User: The target is a 4Fe-4S domain-containing protein from Ignisphaera aggregans.
Target sequence: MEPYVVKFVSIARGRGKTYIASQIVSKLKLKGYVVGVIKHVHGEIDVADKDSAVYRDSGADIVILSSERYGAVFMPKWIDDLKHVLSFVNTPIVVVEGFKNSEIGDTIIVAENVKEVEEVGRKIKNVIGAVVRERPIQELVGGAQTPQLFTFSESDVESLVKLIEIRALEFIENQTPKTNCGYCGFETCKAFAKVFAMGKADWCPVASNVKLVVDGKNIPLNPFVKNALRSTIEGFISSLKGVSEKRKKIFIEIDA
Starting nanobody, numbered sequentially along its chain: QVQLQESGGGLVQPGGSLRLSCAASGFTSSGLPMSWVRQAPGEGREWVSSIRLFDDKTYYADSVKGRFTIARDNVKNTLYLLMDSLKSDDTAVYYCARYDPRYGFLPYAYWGQGTQVTVSS

Computed backbone of the complex, before any changes:
Amino acid sequence: MEPYVVKFVSIARGRGKTYIASQIVSKLKLKGYVVGVIKHVHGEIDVADKDSAVYRDSGADIVILSSERYGAVFMPKWIDDLKHVLSFVNTPIVVVEGFKNSEIGDTIIVAENVKEVEEVGRKIKNVIGAVVRERPIQELVGGAQTPQLFTFSESDVESLVKLIEIRALEFIENQTPKTNCGYCGFETCKAFAKVFAMGKADWCPVASNVKLVVDGKNIPLNPFVKNALRSTIEGFISSLKGVSEKRKKIFIEIDA
Amino acid sequence: QVQLQESGGGLVQPGGSLRLSCAASGFTSSGLPMSWVRQAPGEGREWVSSIRLFDDKTYYADSVKGRFTIARDNVKNTLYLLMDSLKSDDTAVYYCARYDPRYGFLPYAYWGQGTQVTVSS
Repeated sequence: MEPYVVKFVSIARGRGKTYIASQIVSKLKLKGYVVGVIKHVHGEIDVADKDSAVYRDSGADIVILSSERYGAVFMPKWIDDLKHVLSFVNTPIVVVEGFKNSEIGDTIIVAENVKEVEEVGRKIKNVIGAVVRERPIQELVGGAQTPQLFTFSESDVESLVKLIEIRALEFIENQTPKTNCGYCGFETCKAFAKVFAMGKADWCPVASNVKLVVDGKNIPLNPFVKNALRSTIEGFISSLKGVSEKRKKIFIEIDA
Repeated sequence: QVQLQESGGGLVQPGGSLRLSCAASGFTSSGLPMSWVRQAPGEGREWVSSIRLFDDKTYYADSVKGRFTIARDNVKNTLYLLMDSLKSDDTAVYYCARYDPRYGFLPYAYWGQGTQVTVSS
């Protein structure tokens, strides 16, 4: 399952990306969603603990800062690519600050004015909206190319949260078979997507990986066959002593 | 794949009413705006009305404010344009259009084939 990704980008520093993105995170958290954050840093990574730099400069292969509430890990041989960074995040929704040249996810432009929005928008894809620090754009200008239709002010963050929520839930639902089969315990895949995004359900059991290996060969399975195999196996093992109802992985090996 | 199909056009007298419909199939990019755009003979395309699908906020060109109403039915995946107090200047082919985020701020990527509205006495 791929997370829903929304990126916040701007033409330059000082446009308020961190403020807007943090407001979005806070409002999504208030709605009960589980949200990860990725920030693309172009310079030094800012940490309060200066001693960690001593160990990094000494050539340590890993440095871990541990406290009562938080941990931090400095990892050498880092690959500064959004797809790689996303592999470390297991939240259904990810808010990204930066990575404007990545084609992954939806993009929100944060700008002083509409001219900056147009300038940035010509260079990047998947723009779904913009936050403009100046007064909201009051009027659509004729023609189909006006960016004002999806421009938000800083005070209109709640409307932007609604857009992000709809797109996130639709993105998650579209990764299910959309059969409304009920195996996850919910009547519809749409209802499931919301509960999953809130961290209150495991991923769709039908969409989960089912792997069949026969004499060392992976056997390709269509979704119908995957569903049939999963349902049969889970139905059988659920009656066995010592088998939890909430299982992460089932492994079956048969010698013929 | 998004497909848009307009219907409901026809011939009406000045002061009359029509309801245009735009049926959408393959509709997977919810929340982003949809629009009605019209083109009179020998003229460029003119924006008429838009709706933001995430909050249903509506927008109208000055030439149609108070006379036209844009609405949607999420169950049927249908966009409507209710046109009242029609004038001869409203004669045009009316298109339903949808923004495509894959192209940034580029123009609407999905267009219907259009439906003809003719207002004549």

Advisor: All structures and outcomes here are computed predictions, with no measurements behind them.

User: Could Thr28Gln in CDR1 and Arg102Lys in CDR3 weaken the interaction?

Advisor: Unlikely; they are predicted to strengthen it. Binder Thr28 only grazes target Glu170, while the longer glutamine hydrogen-bonds to target Asn174 on the same helix. Binder position 102 stays marginal, near target Asn126. The new bond may help, though neither change is tested alone. Both enter the current lead.

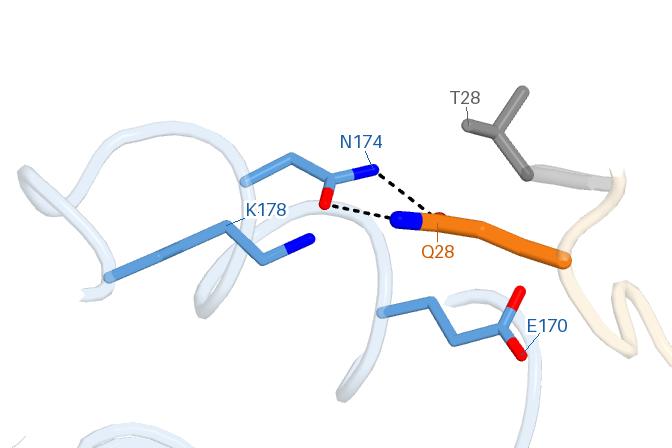
Thr28Gln, with the old side chain gray, the new one orange, and target Glu170, Asn174 and Lys178 blue. Each close-up shows one of several predicted models, with close polar atoms joined by dashes; some don't hold up in repeat predictions, and the text doesn't count them.

User: With Tyr99Leu in CDR3, does the binder become less sticky?

Advisor: Yes, it is predicted to be far less sticky, so the change is dropped. Binder Tyr99 rests against target Phe150 and hydrogen-bonds to the backbone of target Val127. Leucine lacks the hydroxyl for that bond, which may matter in this lead, but the variant has no reliable pose to inspect.

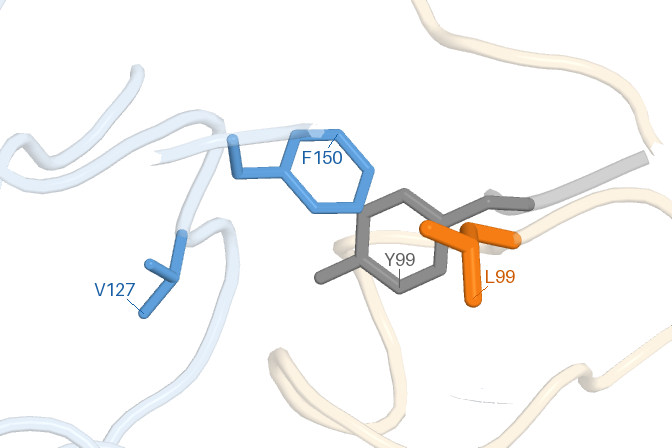
Tyr99Leu beside target Val127 and Phe150.

User: True or false: with Ser29Glu in CDR1 and Phe54Trp in CDR2, the binder no longer matches the current lead.

Advisor: True; predicted binding is much weaker, and neither is kept. Binder Ser29 makes a backbone hydrogen bond with target Glu170, and binder Phe54 nestles among target Phe152, Ser159, Lys162 and Leu163. Charge repulsion or an oversized ring could be responsible, but the variant cannot be placed with confidence.

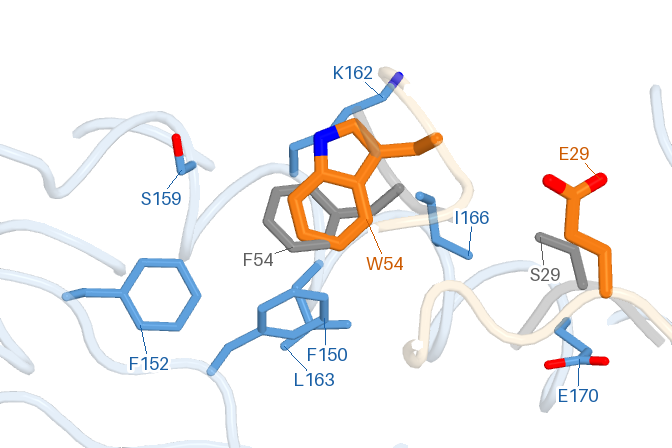
Phe54Trp and Ser29Glu with target Phe152, Lys162, Leu163 and Glu170.

User: Could Leu32Tyr, Phe54Asp, Tyr59His and Tyr99Phe, spanning all three CDRs, weaken the interaction?

Advisor: Yes, a large loss is predicted, and the current lead stands. Binder Leu32 contacts target Ile128 and Leu163, and binder Tyr59 contacts target Leu149. The changes alter both, put a charge in binder Phe54's largely nonpolar site and remove binder Tyr99's hydroxyl. No dependable pose emerges to separate these effects.

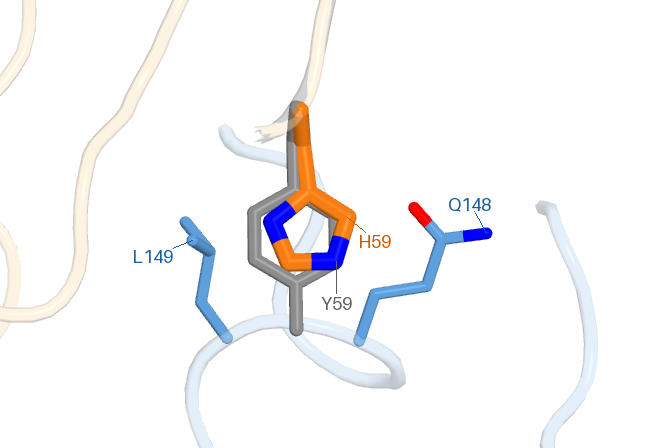
Tyr59His, laid onto the earlier pose, near target Gln148 and Leu149.

User: Does Arg52Phe in CDR2 make the binder less sticky?

Advisor: Yes, it is modelled as less sticky, so arginine stays. Binder Arg52 lies against target Leu149, whereas phenylalanine meets target Phe150. The pose shifts, and binder Ser50 and Tyr59 also lose target Leu149. One aromatic contact apparently does not repay that lost packing.

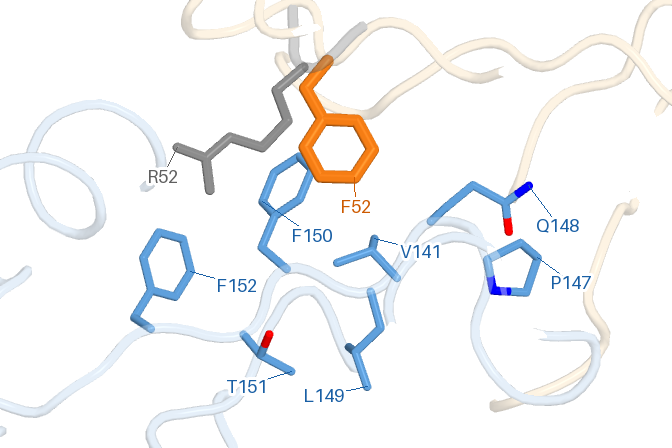
Arg52Phe beside target Leu149, Phe150 and Phe152.

User: True or false: Gln28Trp, Ser30Lys and Leu32Lys in CDR1, with Phe105Trp in CDR3, reduce binding.

Advisor: True; predicted binding falls sharply, and all are dropped. Tryptophan replaces the binder amide bonded to target Asn174, and lysines replace nonpolar Leu32 and Ser30, which makes backbone bonds with target Arg167 and Glu170. Binder Phe105, lying against target Val117, Gly121, Val127 and Phe150, gains bulk. Without a trustworthy pose, the cause stays open.

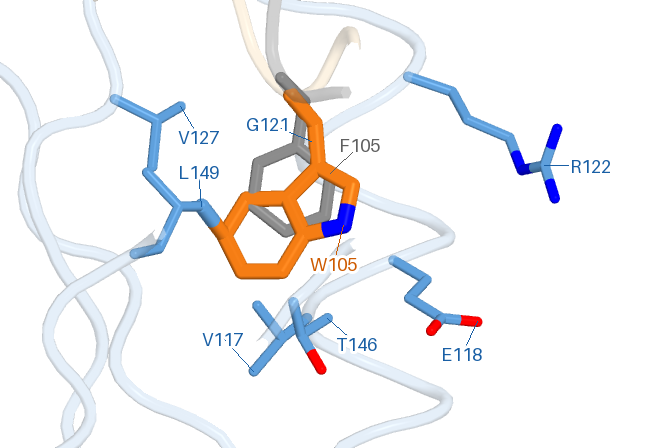
Phe105Trp among target Val117, Gly121 and Val127.

User: Could Gly31Leu and Leu32Ile in CDR1, with Phe105Asn and Leu106Ile in CDR3, weaken the interaction?

Advisor: Yes, it is expected to weaken greatly, so none carries forward. Binder Gly31 skims target Leu163 and Ile166, perhaps leaving little room for leucine. Asparagine removes a nonpolar ring, and the isoleucines reshape side chains touching target Ile128 and Val141. Any could contribute, since the variant's placement is uncertain.

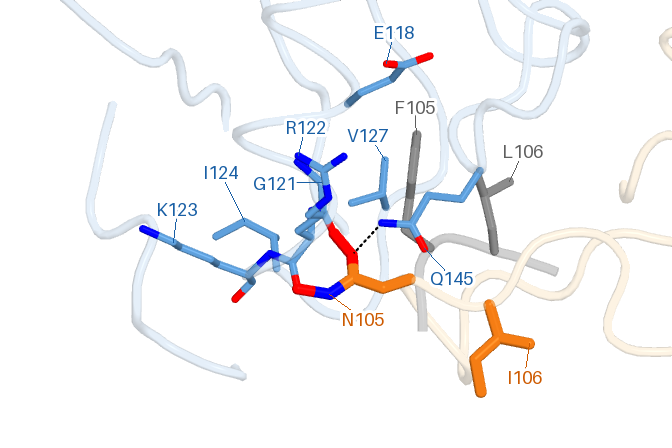
Phe105Asn and Leu106Ile with target Gly121, Val127 and Gln145.

User: With Gln28Tyr, Ser29Ala, Tyr59Ser and Phe105His, does the binder become less sticky?

Advisor: No, predicted stickiness is about equal, and the current lead stays. Hydrogen bonds to target Asn174 and Glu170 disappear, as does binder position 59's packing against target Leu149. Binder His105 meets target Gly121 and Arg122. In the shifted pose, binder Val37, Arg45 and Leu106 engage target Ala144, Gly142 and Val117 respectively, possibly compensating.

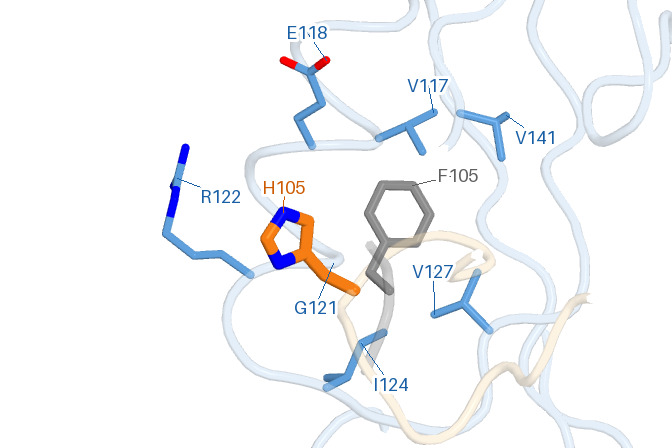
Phe105His near target Val117, Gly121 and Arg122.

User: True or false: with Ser30Trp and Arg52Asn, the binder binds less well.

Advisor: True, far less well in the prediction, so both are discarded. Binder Ser30 sits against the target helix at Arg167 and Glu170, where tryptophan may not fit. Asparagine may be too short to replace binder Arg52 against target Leu149. No credible pose is available to check either idea.

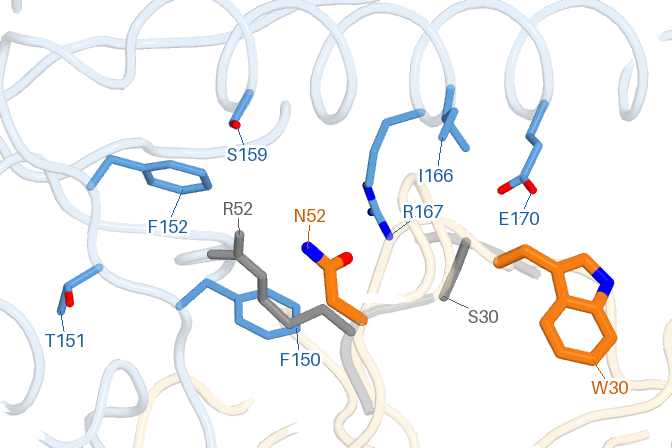
Ser30Trp and Arg52Asn with target Phe150, Arg167 and Glu170.

User: Could Gln28Arg and Gly31Lys in CDR1, with Pro101Tyr and Lys102Leu in CDR3, weaken the interaction?

Advisor: Yes, a steep drop is predicted, leaving the current lead unchanged. Binder Pro101 touches target Asn126 and Ile128 and shares a backbone hydrogen bond with the former. Losing its rigidity might loosen the loop, while CDR1 gains positive charges near the helix bearing target Arg167. The pose is unresolved, so these remain guesses.

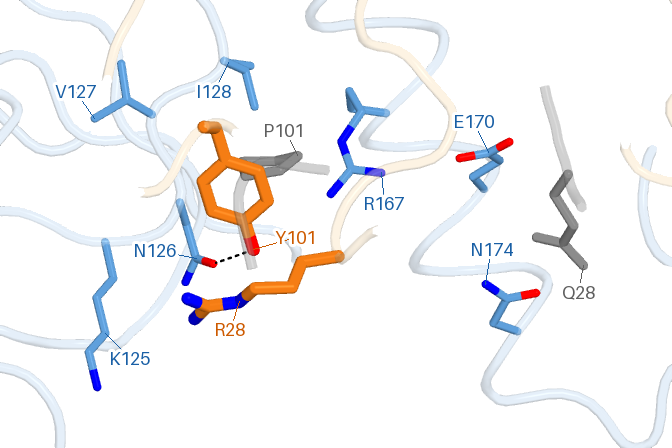
Pro101Tyr and Gln28Arg with target Asn126, Ile128 and Asn174.

User: Do Asp55Tyr in CDR2 and Lys102Phe make the binder less sticky?

Advisor: Yes, it is modelled as much less sticky, and neither is kept. Binder Asp55 and Lys102 merely brush target Ser159 and Asn126 respectively, and the variant has no convincing pose. These contacts do not explain the loss.

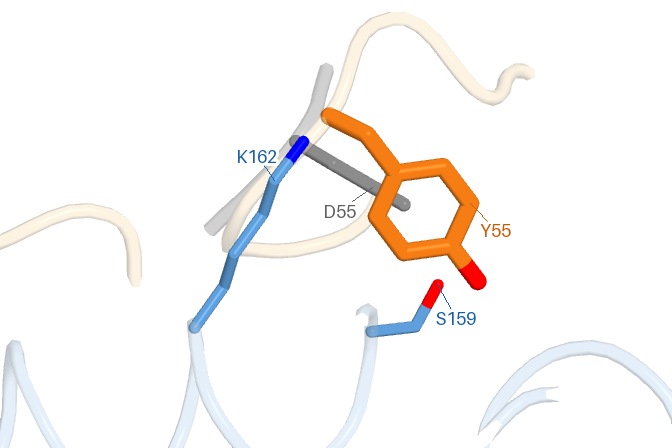
Asp55Tyr, laid onto the earlier pose, near target Ser159 and Lys162.

User: True or false: Ser29Tyr and Pro33Ala in CDR1, with Phe105Tyr and Pro107Thr in CDR3, reduce binding.

Advisor: False; predicted binding improves, and all four join the current lead. Binder position 29 trades a backbone bond for ring packing against target Glu170 and Asn174, and position 33 moves from target Leu149 to Phe150. Binder Tyr105 retains target Gly121 and Val127, while position 107 loses its faint touch on target Gly142.

As the pose shifts, binder Arg52 hydrogen-bonds to target Leu149's backbone, binder Ser30 gains a bond to target Glu170, and binder Phe54 reaches target Phe150. Backbone bonds to target Arg167 and Asn126 are lost. Gathering around target Phe150 may help, but this round isolates no single change.

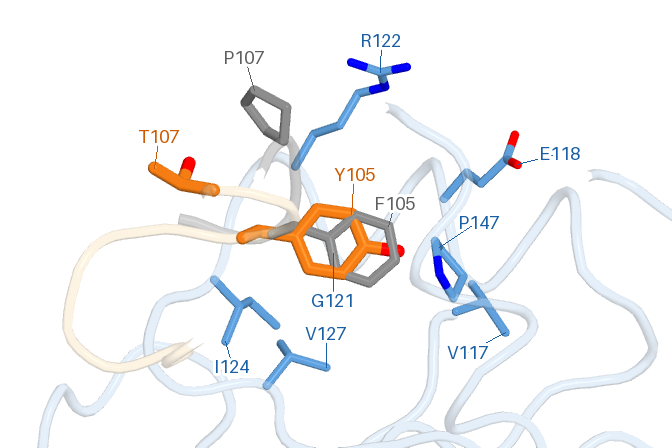
Phe105Tyr and Pro107Thr with target Gly121, Val127 and Pro147.

User: Could Leu106Met weaken the interaction?

Advisor: Unlikely; it is predicted to stay similar, and leucine remains. Binder Leu106 rests on target Thr146 and Pro147, while flexible methionine meets target Glu139 in a shifted pose. Elsewhere, binder Tyr29 gains target Ile166, and binder Ser30 swaps a bond to target Glu170 for one to Arg167. The exchanges seem to cancel.

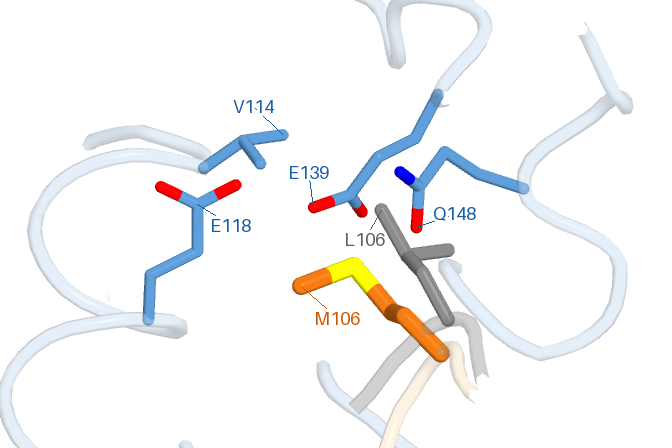
Leu106Met, with the old binder laid onto the new pose, near target Glu139 and Gln148.

User: With Tyr99Leu on the current lead, does the binder become less sticky?

Advisor: No, it is now predicted to be stickier, and the change is kept. In this lead, binder Tyr99 already lacks its bond to target Val127 and simply touches target Phe150, as leucine also does. That may be why a change so costly in round two is now affordable. The pose adjusts: binder Pro101 regains its bond with target Asn126, and binder Trp47 and Tyr59 pick up target Thr146 and Pro147, though binder Phe54 loses target Phe152.

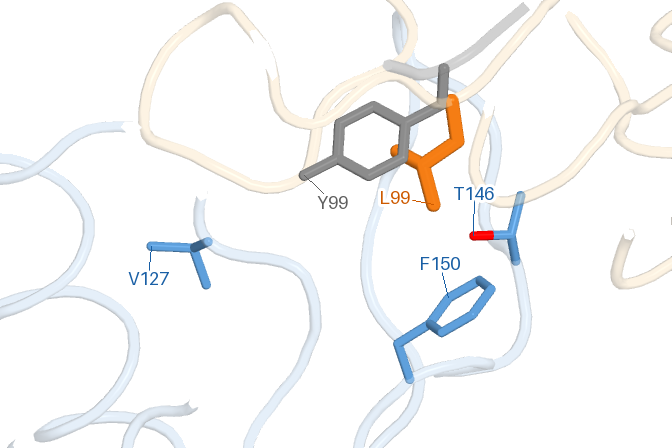
Tyr99Leu with target Val127, Thr146 and Phe150.

User: True or false: with Pro101Glu and Tyr105Thr, the binder no longer binds as well.

Advisor: True; computed binding is far weaker, so both are dropped. Binder Glu101 touches target Val127 but loses proline's hold on target Asn126 and Ile128. Binder Thr105 gives up target Gly121 and scarcely reaches Glu118. CDR1 also loses contacts with target Glu170, Phe171 and Asn174, suggesting the disturbance spreads beyond CDR3.

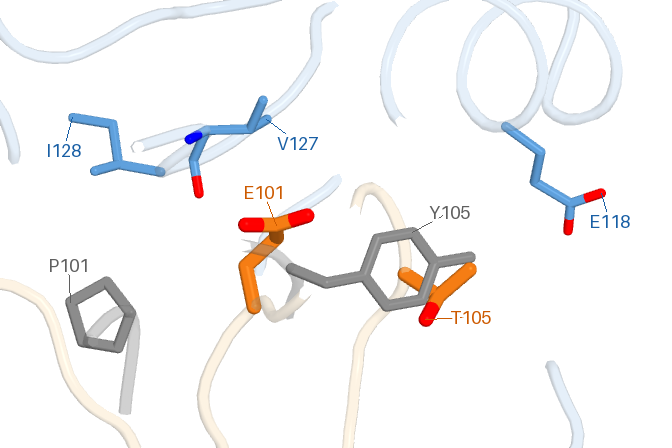
Pro101Glu and Tyr105Thr, with the old binder laid onto the new pose, near target Glu118, Val127 and Ile128.

User: Could Leu32Gln in CDR1, Ser50Arg in CDR2, and Gly104Ala and Tyr108His in CDR3 weaken the interaction?

Advisor: Yes, it is predicted to weaken greatly, and the current lead stays. In a shifted pose, binder Arg50 gains a salt bridge to target Glu139 and hydrogen bonds to target Thr146 and Pro147, while binder Ala104 meets target Gly129 and Ala130. However, binder Gln32 loses leucine's packing against target Ile128, Phe150 and Arg167, binder His108 leaves target Val141, and binder Gln28 and Tyr29 lose helix contacts. Those losses seem to outweigh the gains.

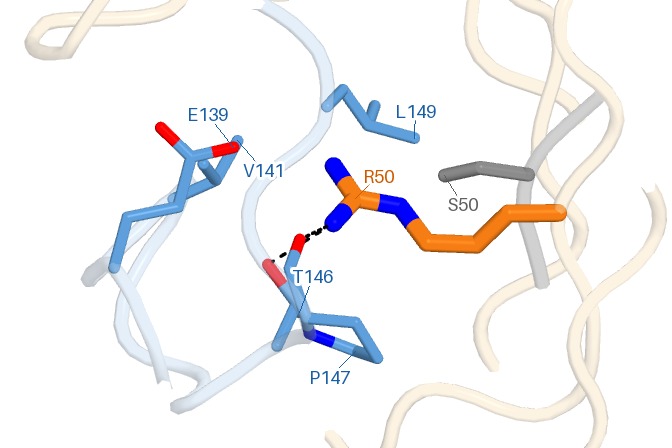
Ser50Arg with target Glu139, Thr146, Pro147 and Leu149.

User: Which design is best overall, and what does this target want?

Advisor: The round fourteen design, predicted to bind far better than the start. It carries Thr28Gln, Ser29Tyr, Pro33Ala, Tyr99Leu, Arg102Lys, Phe105Tyr and Pro107Thr.
Final sequence: QVQLQESGGGLVQPGGSLRLSCAASGFQYSGLAMSWVRQAPGEGREWVSSIRLFDDKTYYADSVKGRFTIARDNVKNTLYLLMDSLKSDDTAVYYCARLDPKYGYLTYAYWGQGTQVTVSS

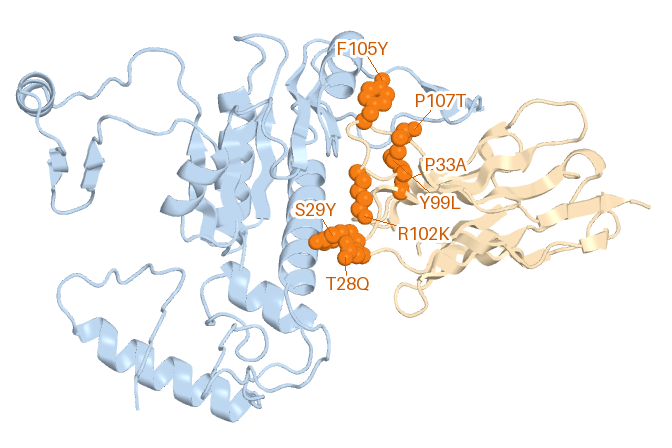
The final complex, with the target pale blue, the binder pale orange and changed side chains as orange spheres.

The predictions favor nonpolar packing around target Phe150, supplied by binder Leu32, Ala33, Phe54, Leu99 and Leu106. At binder position 52 they prefer arginine, which both packs and bonds to target Leu149's backbone, over phenylalanine. Binder Trp47 and Tyr59 add aromatic cover around target Pro147.

Along the target helix bearing Glu170 and Asn174, the favored binder has an aromatic Tyr29 and a small, hydrogen-bonding Ser30. It also keeps rigid Pro101 against target Asn126 and Ile128, and a ring at position 105 against target Gly121.

The predictions disfavor variants with polar replacements at binder positions 32 or 54, bulk at 30 or 31, or no proline at 101, though this evidence comes from combined changes. They also suggest that new polar bonds need not repay lost packing, and that a rejected change can be worth revisiting once the pose moves.